User: How can a small helical binder grip a surface that mixes charged side chains, exposed backbone and nonpolar patches? The target is a CopG family ribbon-helix-helix protein from a Chloroflexota bacterium.

Target: MTLRLQSTLKEALTRQATKEGLSQTGLAERYLEEAVRVADHPGIVFRGGPAGRRAAVVGGPDVWEIVEAFLAEKRNASAVARYLNLPNGLVRAAVDYYADHMDEIDAWIQRNQLLADEAEAAARRRHRVAGG

Starting minibinder: MSKLEEMVEELAEILEYNGILEDEEFEELMEKIKEVVDTDLKKAYELAQKLKEEMWAKGYSSGKHLDRLFFEIGEEIEKEA

This is the structural model for those sequences.
């Protein structure tokens, strides 16, 4: 599939790709994939940040965080909504996204589980040394 | 030191380890929480929720351990209210 873009759109895409350190084609492909996923999953957005670009619910946490809690709460969406203080609809949106993108979300959970364990252990060692 | 004060100190330690307190906004929110945690429980709760929401807005992940701490702080505040 080949797309012809208006010159102003191509120029805007090139500027944004330069800002993010991506090729023009790479950024365009990401934008299209994200737009399709958002259309399929109302309530899901994609955002960047220190952890990298990933799926999140509008106004709330990453999908992987919600799914991790969902699995820990024996797949009880209402319990997760109370635990995270989120609308039930957004928890269901995250779970529905997970059903379509399990490998992606499972990888995020595994990666962040390792990082979180290391951070907690370090904080507890510092607390013990500081006399607490 | 109360159970709630211990939870708030643990929160600060995890946020510092993850570099989140390098952001002045989060440092200020964390300090305000510490100031009020033993005198104004309603304010402490509001500030902790604001800190959590700002973390999400700026693209930080809270993760399992921070989510647990935020929840447990809220539960402990409700017990004391």
């Amino acid at each position: 599939m080949t797309l012809r873009l208006q010159s102003t759109l191509k120029e805007a895409l090139t500027r944004q790709a330069t800002k993010e350190g991506l090729s023009q084609t790479g950024l365009a492909e990401r934008y299209l994939e994200e737009a399709v996923r958002v259309a399929d999953h109302p309530g899901i957005v994609f955002r960047g940040g220190p952890a990298g670009r990933r799926a999140a619910v509008v106004g709330g946490p990453d999908v992987w965080e919600i799914v991790e809690a969902f699995l820990a709460e024996k797949r009880n969406a209402s319990a997760v909504a109370r635990y995270l203080n989120l609308p039930n609809g957004l928890v269901r949106a995250a779970v529905d996204y997970y059903a379509d993108h399990m490998d992606e979300i499972d990888a995020w959970i595994q990666r962040n589980q390792l990082l979180a364990d290391e951070a907690e252990a370090a904080a507890r060692r510092r607390h013990r040394v500081a006399g607490g | 030191m109360s159970k709630l004060e211990e939870m708030v100190e643990e929160l600060a330690e995890i946020l510092e380890y993850n570099g989140i307190l390098e952001d002045e906004e989060f440092e200020e929110l964390m300090e305000k929480i510490k100031e009020v945690v033993d005198t104004d429980l309603k304010k402490a709760y509001e500030l902790a929720q604001k800190l959590k929401e700002e973390m999400w807005a700026k693209g930080y992940s809270s993760g399992k351990h921070l989510d647990r701490l935020f929840f447990e702080i809220g539960e402990e505040i409700e017990k004391e209210a």

Advisor: It has to cover nonpolar surface while giving buried polar groups partners to replace water. All structures here are computed, as is every verdict on binding; nothing is measured.

At the start, binder W56 in helix 3 lies against target G60, P61 and L86. The following loop hydrogen-bonds to target R54, D62 and E65, and helix 4 runs across target Y83.

User: What happens with N18S, Y60A and S61K together?

Advisor: This mutant underperforms in silico, so the start remains the baseline. Originally, binder N18 in helix 1 grazes target A119, while in the loop Y60 rests on target P50 and S61 hydrogen-bonds to target D62. The mutant cannot be placed reliably. Losing the ring or crowding the loop could outweigh any attraction between lysine and aspartate, but the swaps cannot be judged separately.

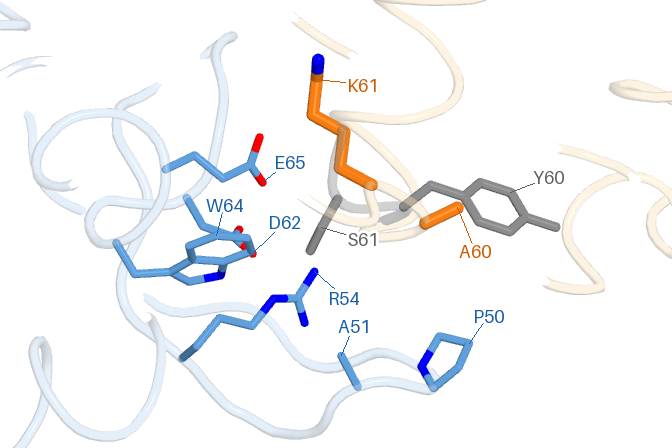
S61K and Y60A near target P50, R54 and D62, with old side chains gray, new ones orange and target residues blue. Only one of the repeated predictions is pictured each time, with dashes for its possible hydrogen bonds; the text follows the consensus of the predictions, so the two can differ.

User: And S62T, in the loop?

Advisor: Predicted affinity increases, and this becomes the baseline. Like serine, threonine hydrogen-bonds to target E65 through both backbone and side chain. Salt bridges appear elsewhere, from binder K64 to target E68 and from binder E75 to target R82. The branched side chain may restrict the loop and help seat helix 4.

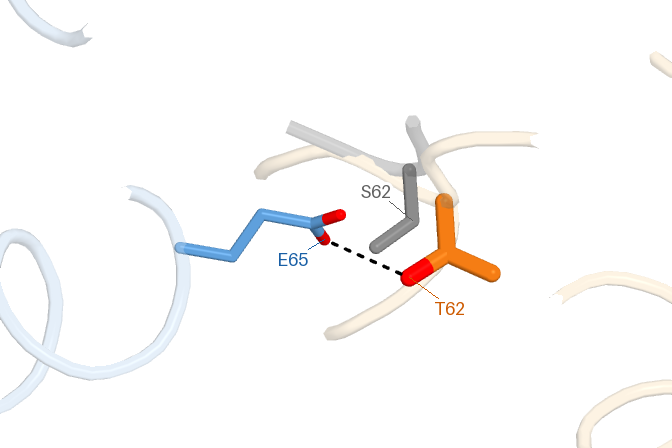
S62T beside target E65.

User: What does I33V do in helix 2?

Advisor: Computed binding is essentially unchanged, and the baseline keeps I33. Neither side chain makes lasting contact with the target. Binder K64 loses its links to target E68 and Q113 in this model, a distant change that the local contacts do not explain.

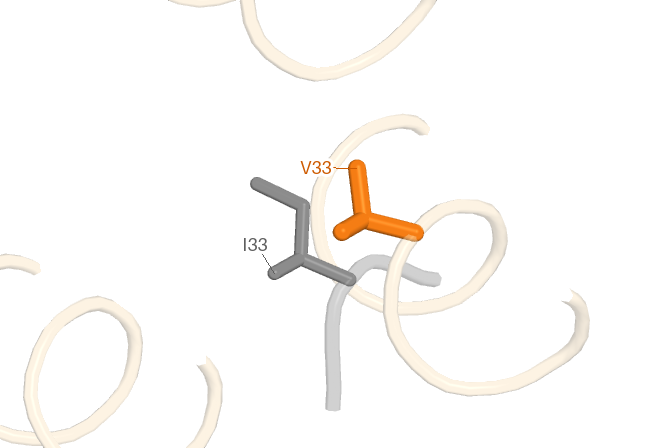
I33V, with no target residue close enough to draw.

User: How about S61W, K64Y and D67N?

Advisor: The combination is computed to be unfavorable and is dropped. In the baseline, binder S61 bonds to target D62, K64 in helix 4 engages target E68 and Q113, and D67 lies against target Y83 and L84, close to the like charge of target E65. No dependable arrangement emerges for the mutant. Asparagine should ease that repulsion, but a bulky tryptophan and the lost lysine charge may cost more.

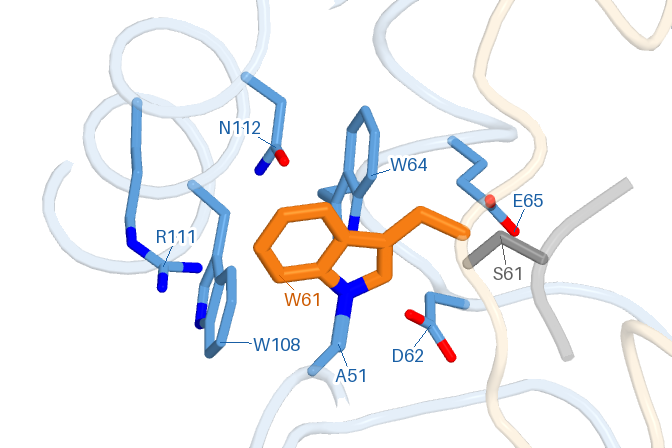
S61W among target residues including D62, W64 and E65.

User: What about Y45M and Q49E with T62S?

Advisor: Predicted affinity decreases, so the baseline stands. Target N85 is brushed by binder Y45 and hydrogen-bonded by binder Q49, both in helix 3. The new contacts are uncertain, but glutamate cannot donate a hydrogen bond as glutamine can. T62S also undoes the earlier favorable swap beside target E65, so helix 3 need not be responsible.

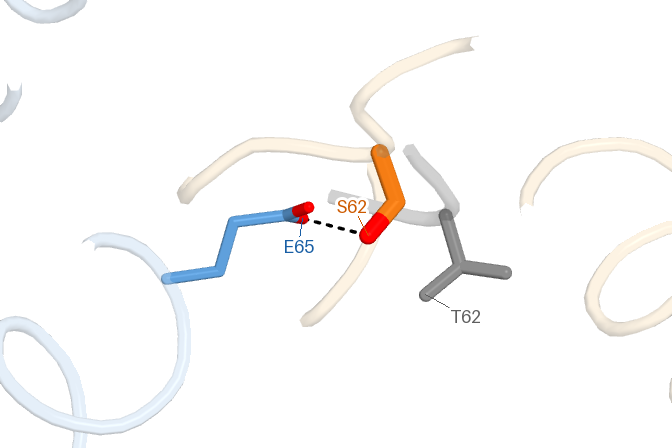
T62S next to target E65.

User: How does F71M fare in helix 4?

Advisor: It underperforms by a wide margin in silico and is rejected. Binder F71 lies against target R82 and Y83, whose flat guanidinium and aromatic groups suit a phenyl ring. With methionine, the complex has no trustworthy geometry, which suggests that a flexible nonpolar chain is not enough here.

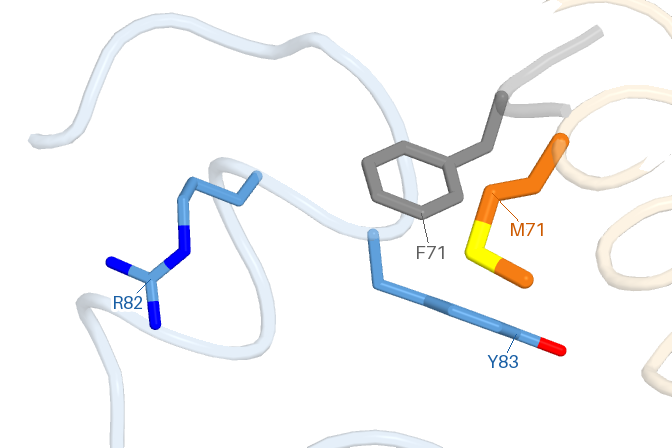
F71M with target R82 and Y83.

User: And F71V?

Advisor: Predicted affinity decreases sharply, and F71 stays. Valine is short and branches near the backbone, so it probably cannot reach across target R82 and Y83 as the ring does. It also suits helices less well. Its own contacts are unresolved.

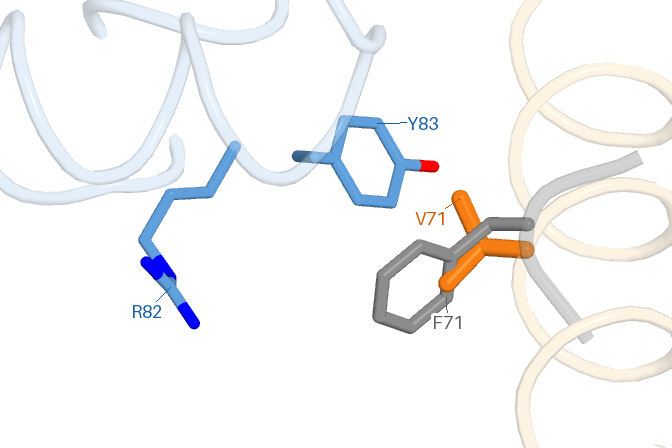
F71V facing target R82 and Y83.

User: What does S61D do in the loop?

Advisor: This swap is computed to be strongly unfavorable and is discarded. Serine offers target D62 a neutral hydroxyl, whereas aspartate would put one carboxylate against another. That repulsion is a plausible cause, although the mutant's placement is too uncertain to show it.

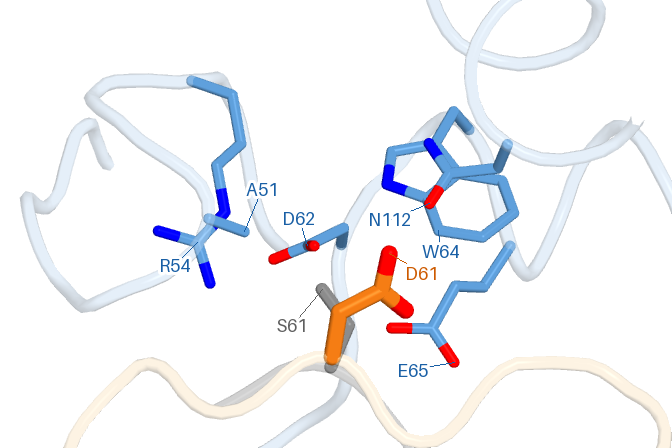
S61D laid onto the earlier design's pose, near target R54, D62 and E65.

User: What about K52P in helix 3?

Advisor: The mutant underperforms severely in silico, leaving the baseline as it is. Binder K52 hydrogen-bonds to the backbone of target L84. Proline cannot supply that bond and tends to break helices, so it might also displace binder W56, a turn away. No reliable complex is available to separate these effects.

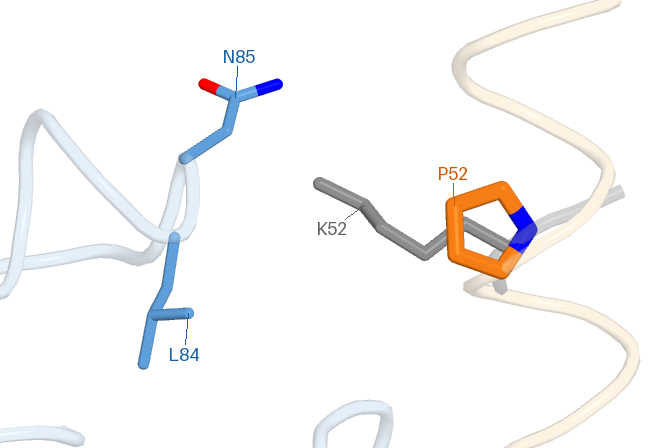
K52P superimposed on the earlier design's pose, beside target L84 and N85.

User: And S61I, K64E and F71L together?

Advisor: There is a large decrease in predicted affinity, and none is kept. The new geometry is unclear, but each swap removes something: the hydroxyl bonded to target D62, the positive charge paired with target E68, and the ring on target R82 and Y83. Binder E64 could even repel target E68. No single swap can be blamed.

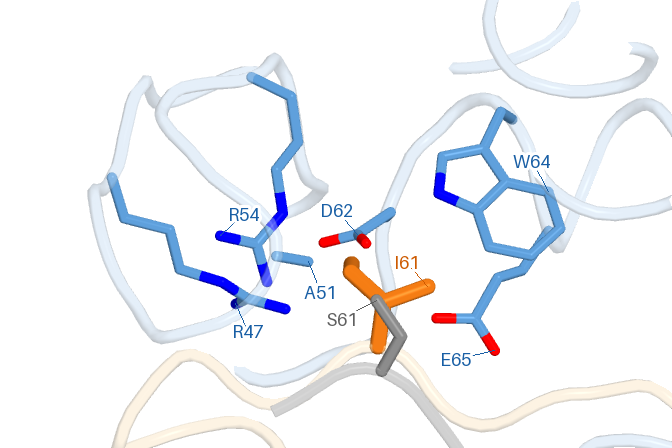
S61I overlaid on the earlier design's pose, near target R54, D62 and W64.

User: How does F71K compare?

Advisor: It is computed to be highly unfavorable, so the baseline holds. The model cannot settle on a placement, but lysine would bring a positive charge toward target R82 while removing the ring from target Y83. Together with methionine and valine, it points to a need for a broad aromatic face.

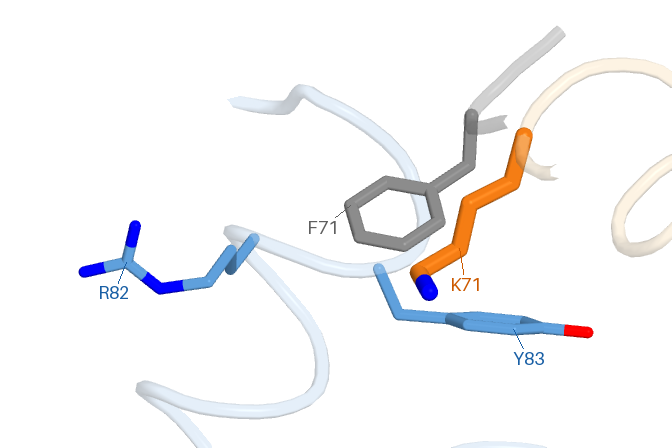
F71K alongside target R82 and Y83.

User: What happens with E53K in helix 3?

Advisor: It outperforms the baseline in silico and is carried forward with S62T. Neither glutamate nor lysine touches the target consistently, so contacts do not explain the gain. Reversing a charge on this acidic binder might ease longer-range repulsion from the target's carboxylates, but that is conjecture.

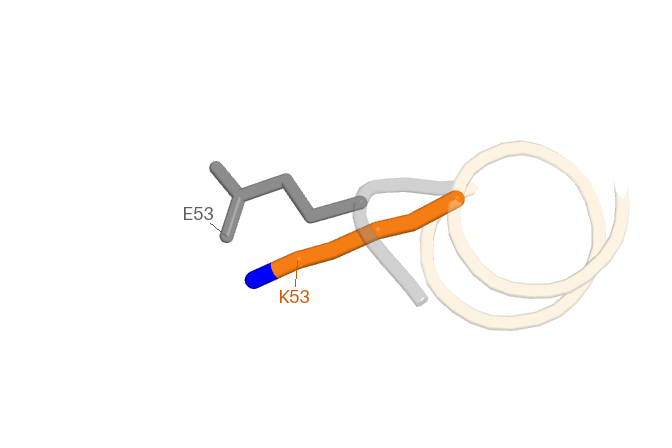
E53K, with no target residue within drawing range.

User: What about Y17A, E24P and D67H?

Advisor: Predicted affinity increases, and all three enter the baseline. In helix 4, histidine retains the aspartate's packing against target Y83 and L84, adds packing against target P61 and E65, and hydrogen-bonds to that glutamate. A like-charge encounter thus becomes a polar partnership. Binder W56 also gains contact with target G59.

Y17A gives up helix 1 packing against target R126, while binder position 24 in helix 2 has no regular target partner before or after. D67H is the most tempting explanation, but no mutant isolates it.

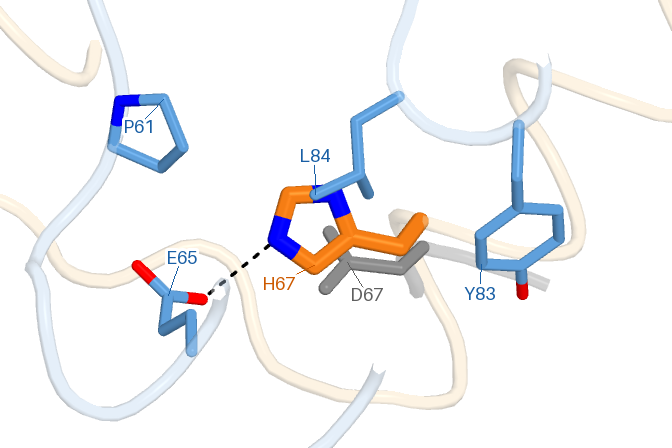
D67H amid target P61, E65, Y83 and L84.

User: And K64G, near the start of helix 4?

Advisor: Predicted affinity decreases steeply, and K64 is retained. The lysine lies along target E68, forms a salt bridge with it and hydrogen-bonds to target Q113; glycine only skims that glutamate. Binder Y45 also loses a hydrogen bond to target N85, and binder W56 its contact with target G59, although binder T62 gains a side-chain bond to target E65. Since I33V loses the lysine's polar links without a clear penalty, lost packing or a looser helix may matter here too.

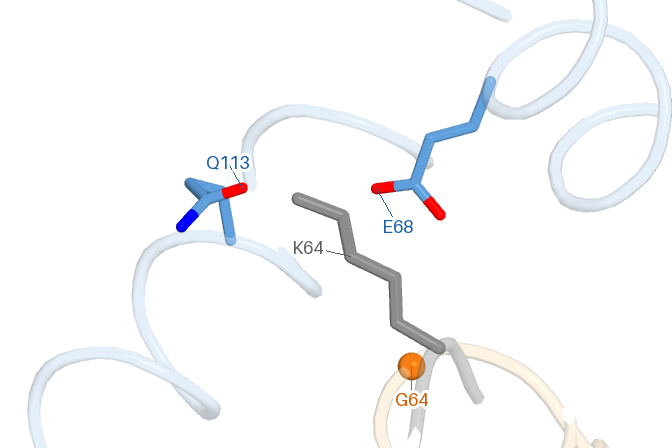
K64G with target E68 and Q113.

User: What do N18K, E27K and A48S do?

Advisor: Together they are computed to be roughly neutral and are not adopted. These binder positions, in helices 1, 2 and 3 respectively, have no persistent target contacts before or after. Adding positive charge therefore does not seem to be a general route to better predicted binding.

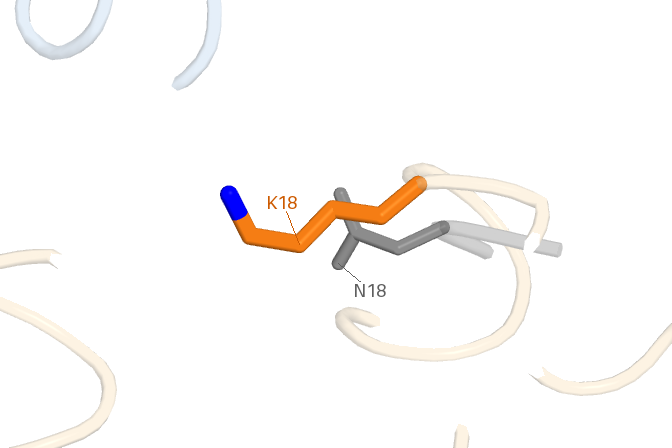
N18K, with no target residue near enough to show.

User: And N18K alone?

Advisor: It performs about like the baseline in silico, so N18 stays. Neither residue engages the target steadily. The bond from binder K52 to the backbone of target L84 disappears with little apparent cost, hinting that K52P suffers from more than the loss of that bond.

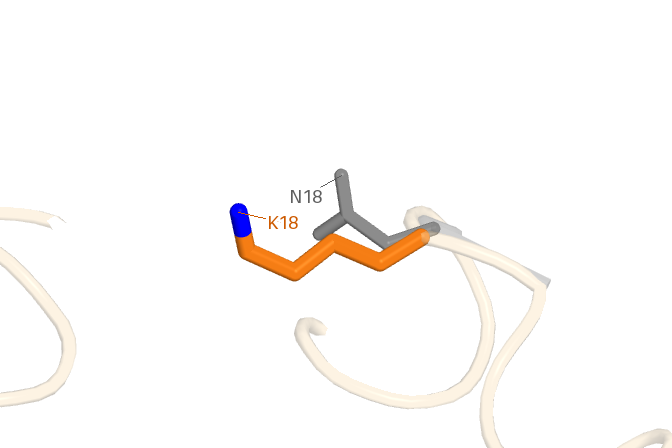
N18K as a single swap, with no target residue close enough to draw.

User: Which design comes out best overall?

Advisor: The one carrying Y17A, E24P, E53K, S62T and D67H. It far outperforms the start in silico, and its interface is predicted with confidence.

Final design: MSKLEEMVEELAEILEANGILEDPEFEELMEKIKEVVDTDLKKAYELAQKLKKEMWAKGYSTGKHLHRLFFEIGEEIEKEA

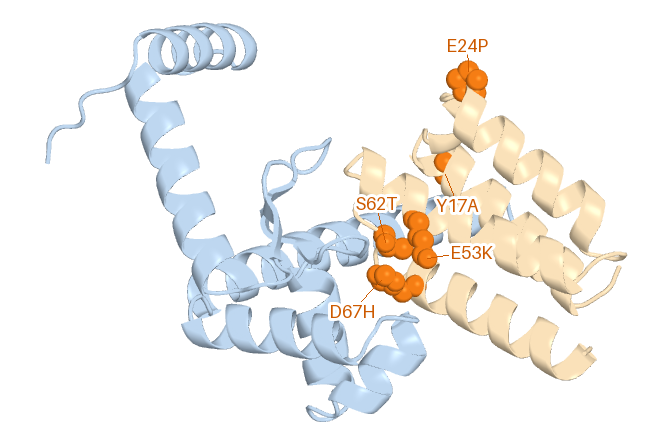
The whole final complex, with the target pale blue, the binder pale orange and side chains that differ from the start as orange spheres.

User: So what does this target want from a binder?

Advisor: The predictions favor an interface built from helix 3, the loop and helix 4. On helix 3, binder W56 covers target G59, G60, P61 and L86, while binder Y45, Q49 and K52 offer hydrogen bonds to target N85 and the L84 backbone. The case for W56 rests on its contacts alone.

In the loop, they favor small hydroxyl-bearing residues: serine at binder 61 for target R54 and D62, and threonine at binder 62, where the backbone meets target E65. Binder Y60 adds a ring against target P50.

On helix 4, they favor lysine at binder 64 for target E68 and Q113, and phenylalanine at binder 71 for target R82 and Y83, with binder E75 pairing with that arginine. Histidine at binder 67 suits target E65, though its support comes from a combined mutant.

They argue against an acid facing target D62, proline within helix 3, glycine at binder 64 and nonaromatic replacements for binder F71.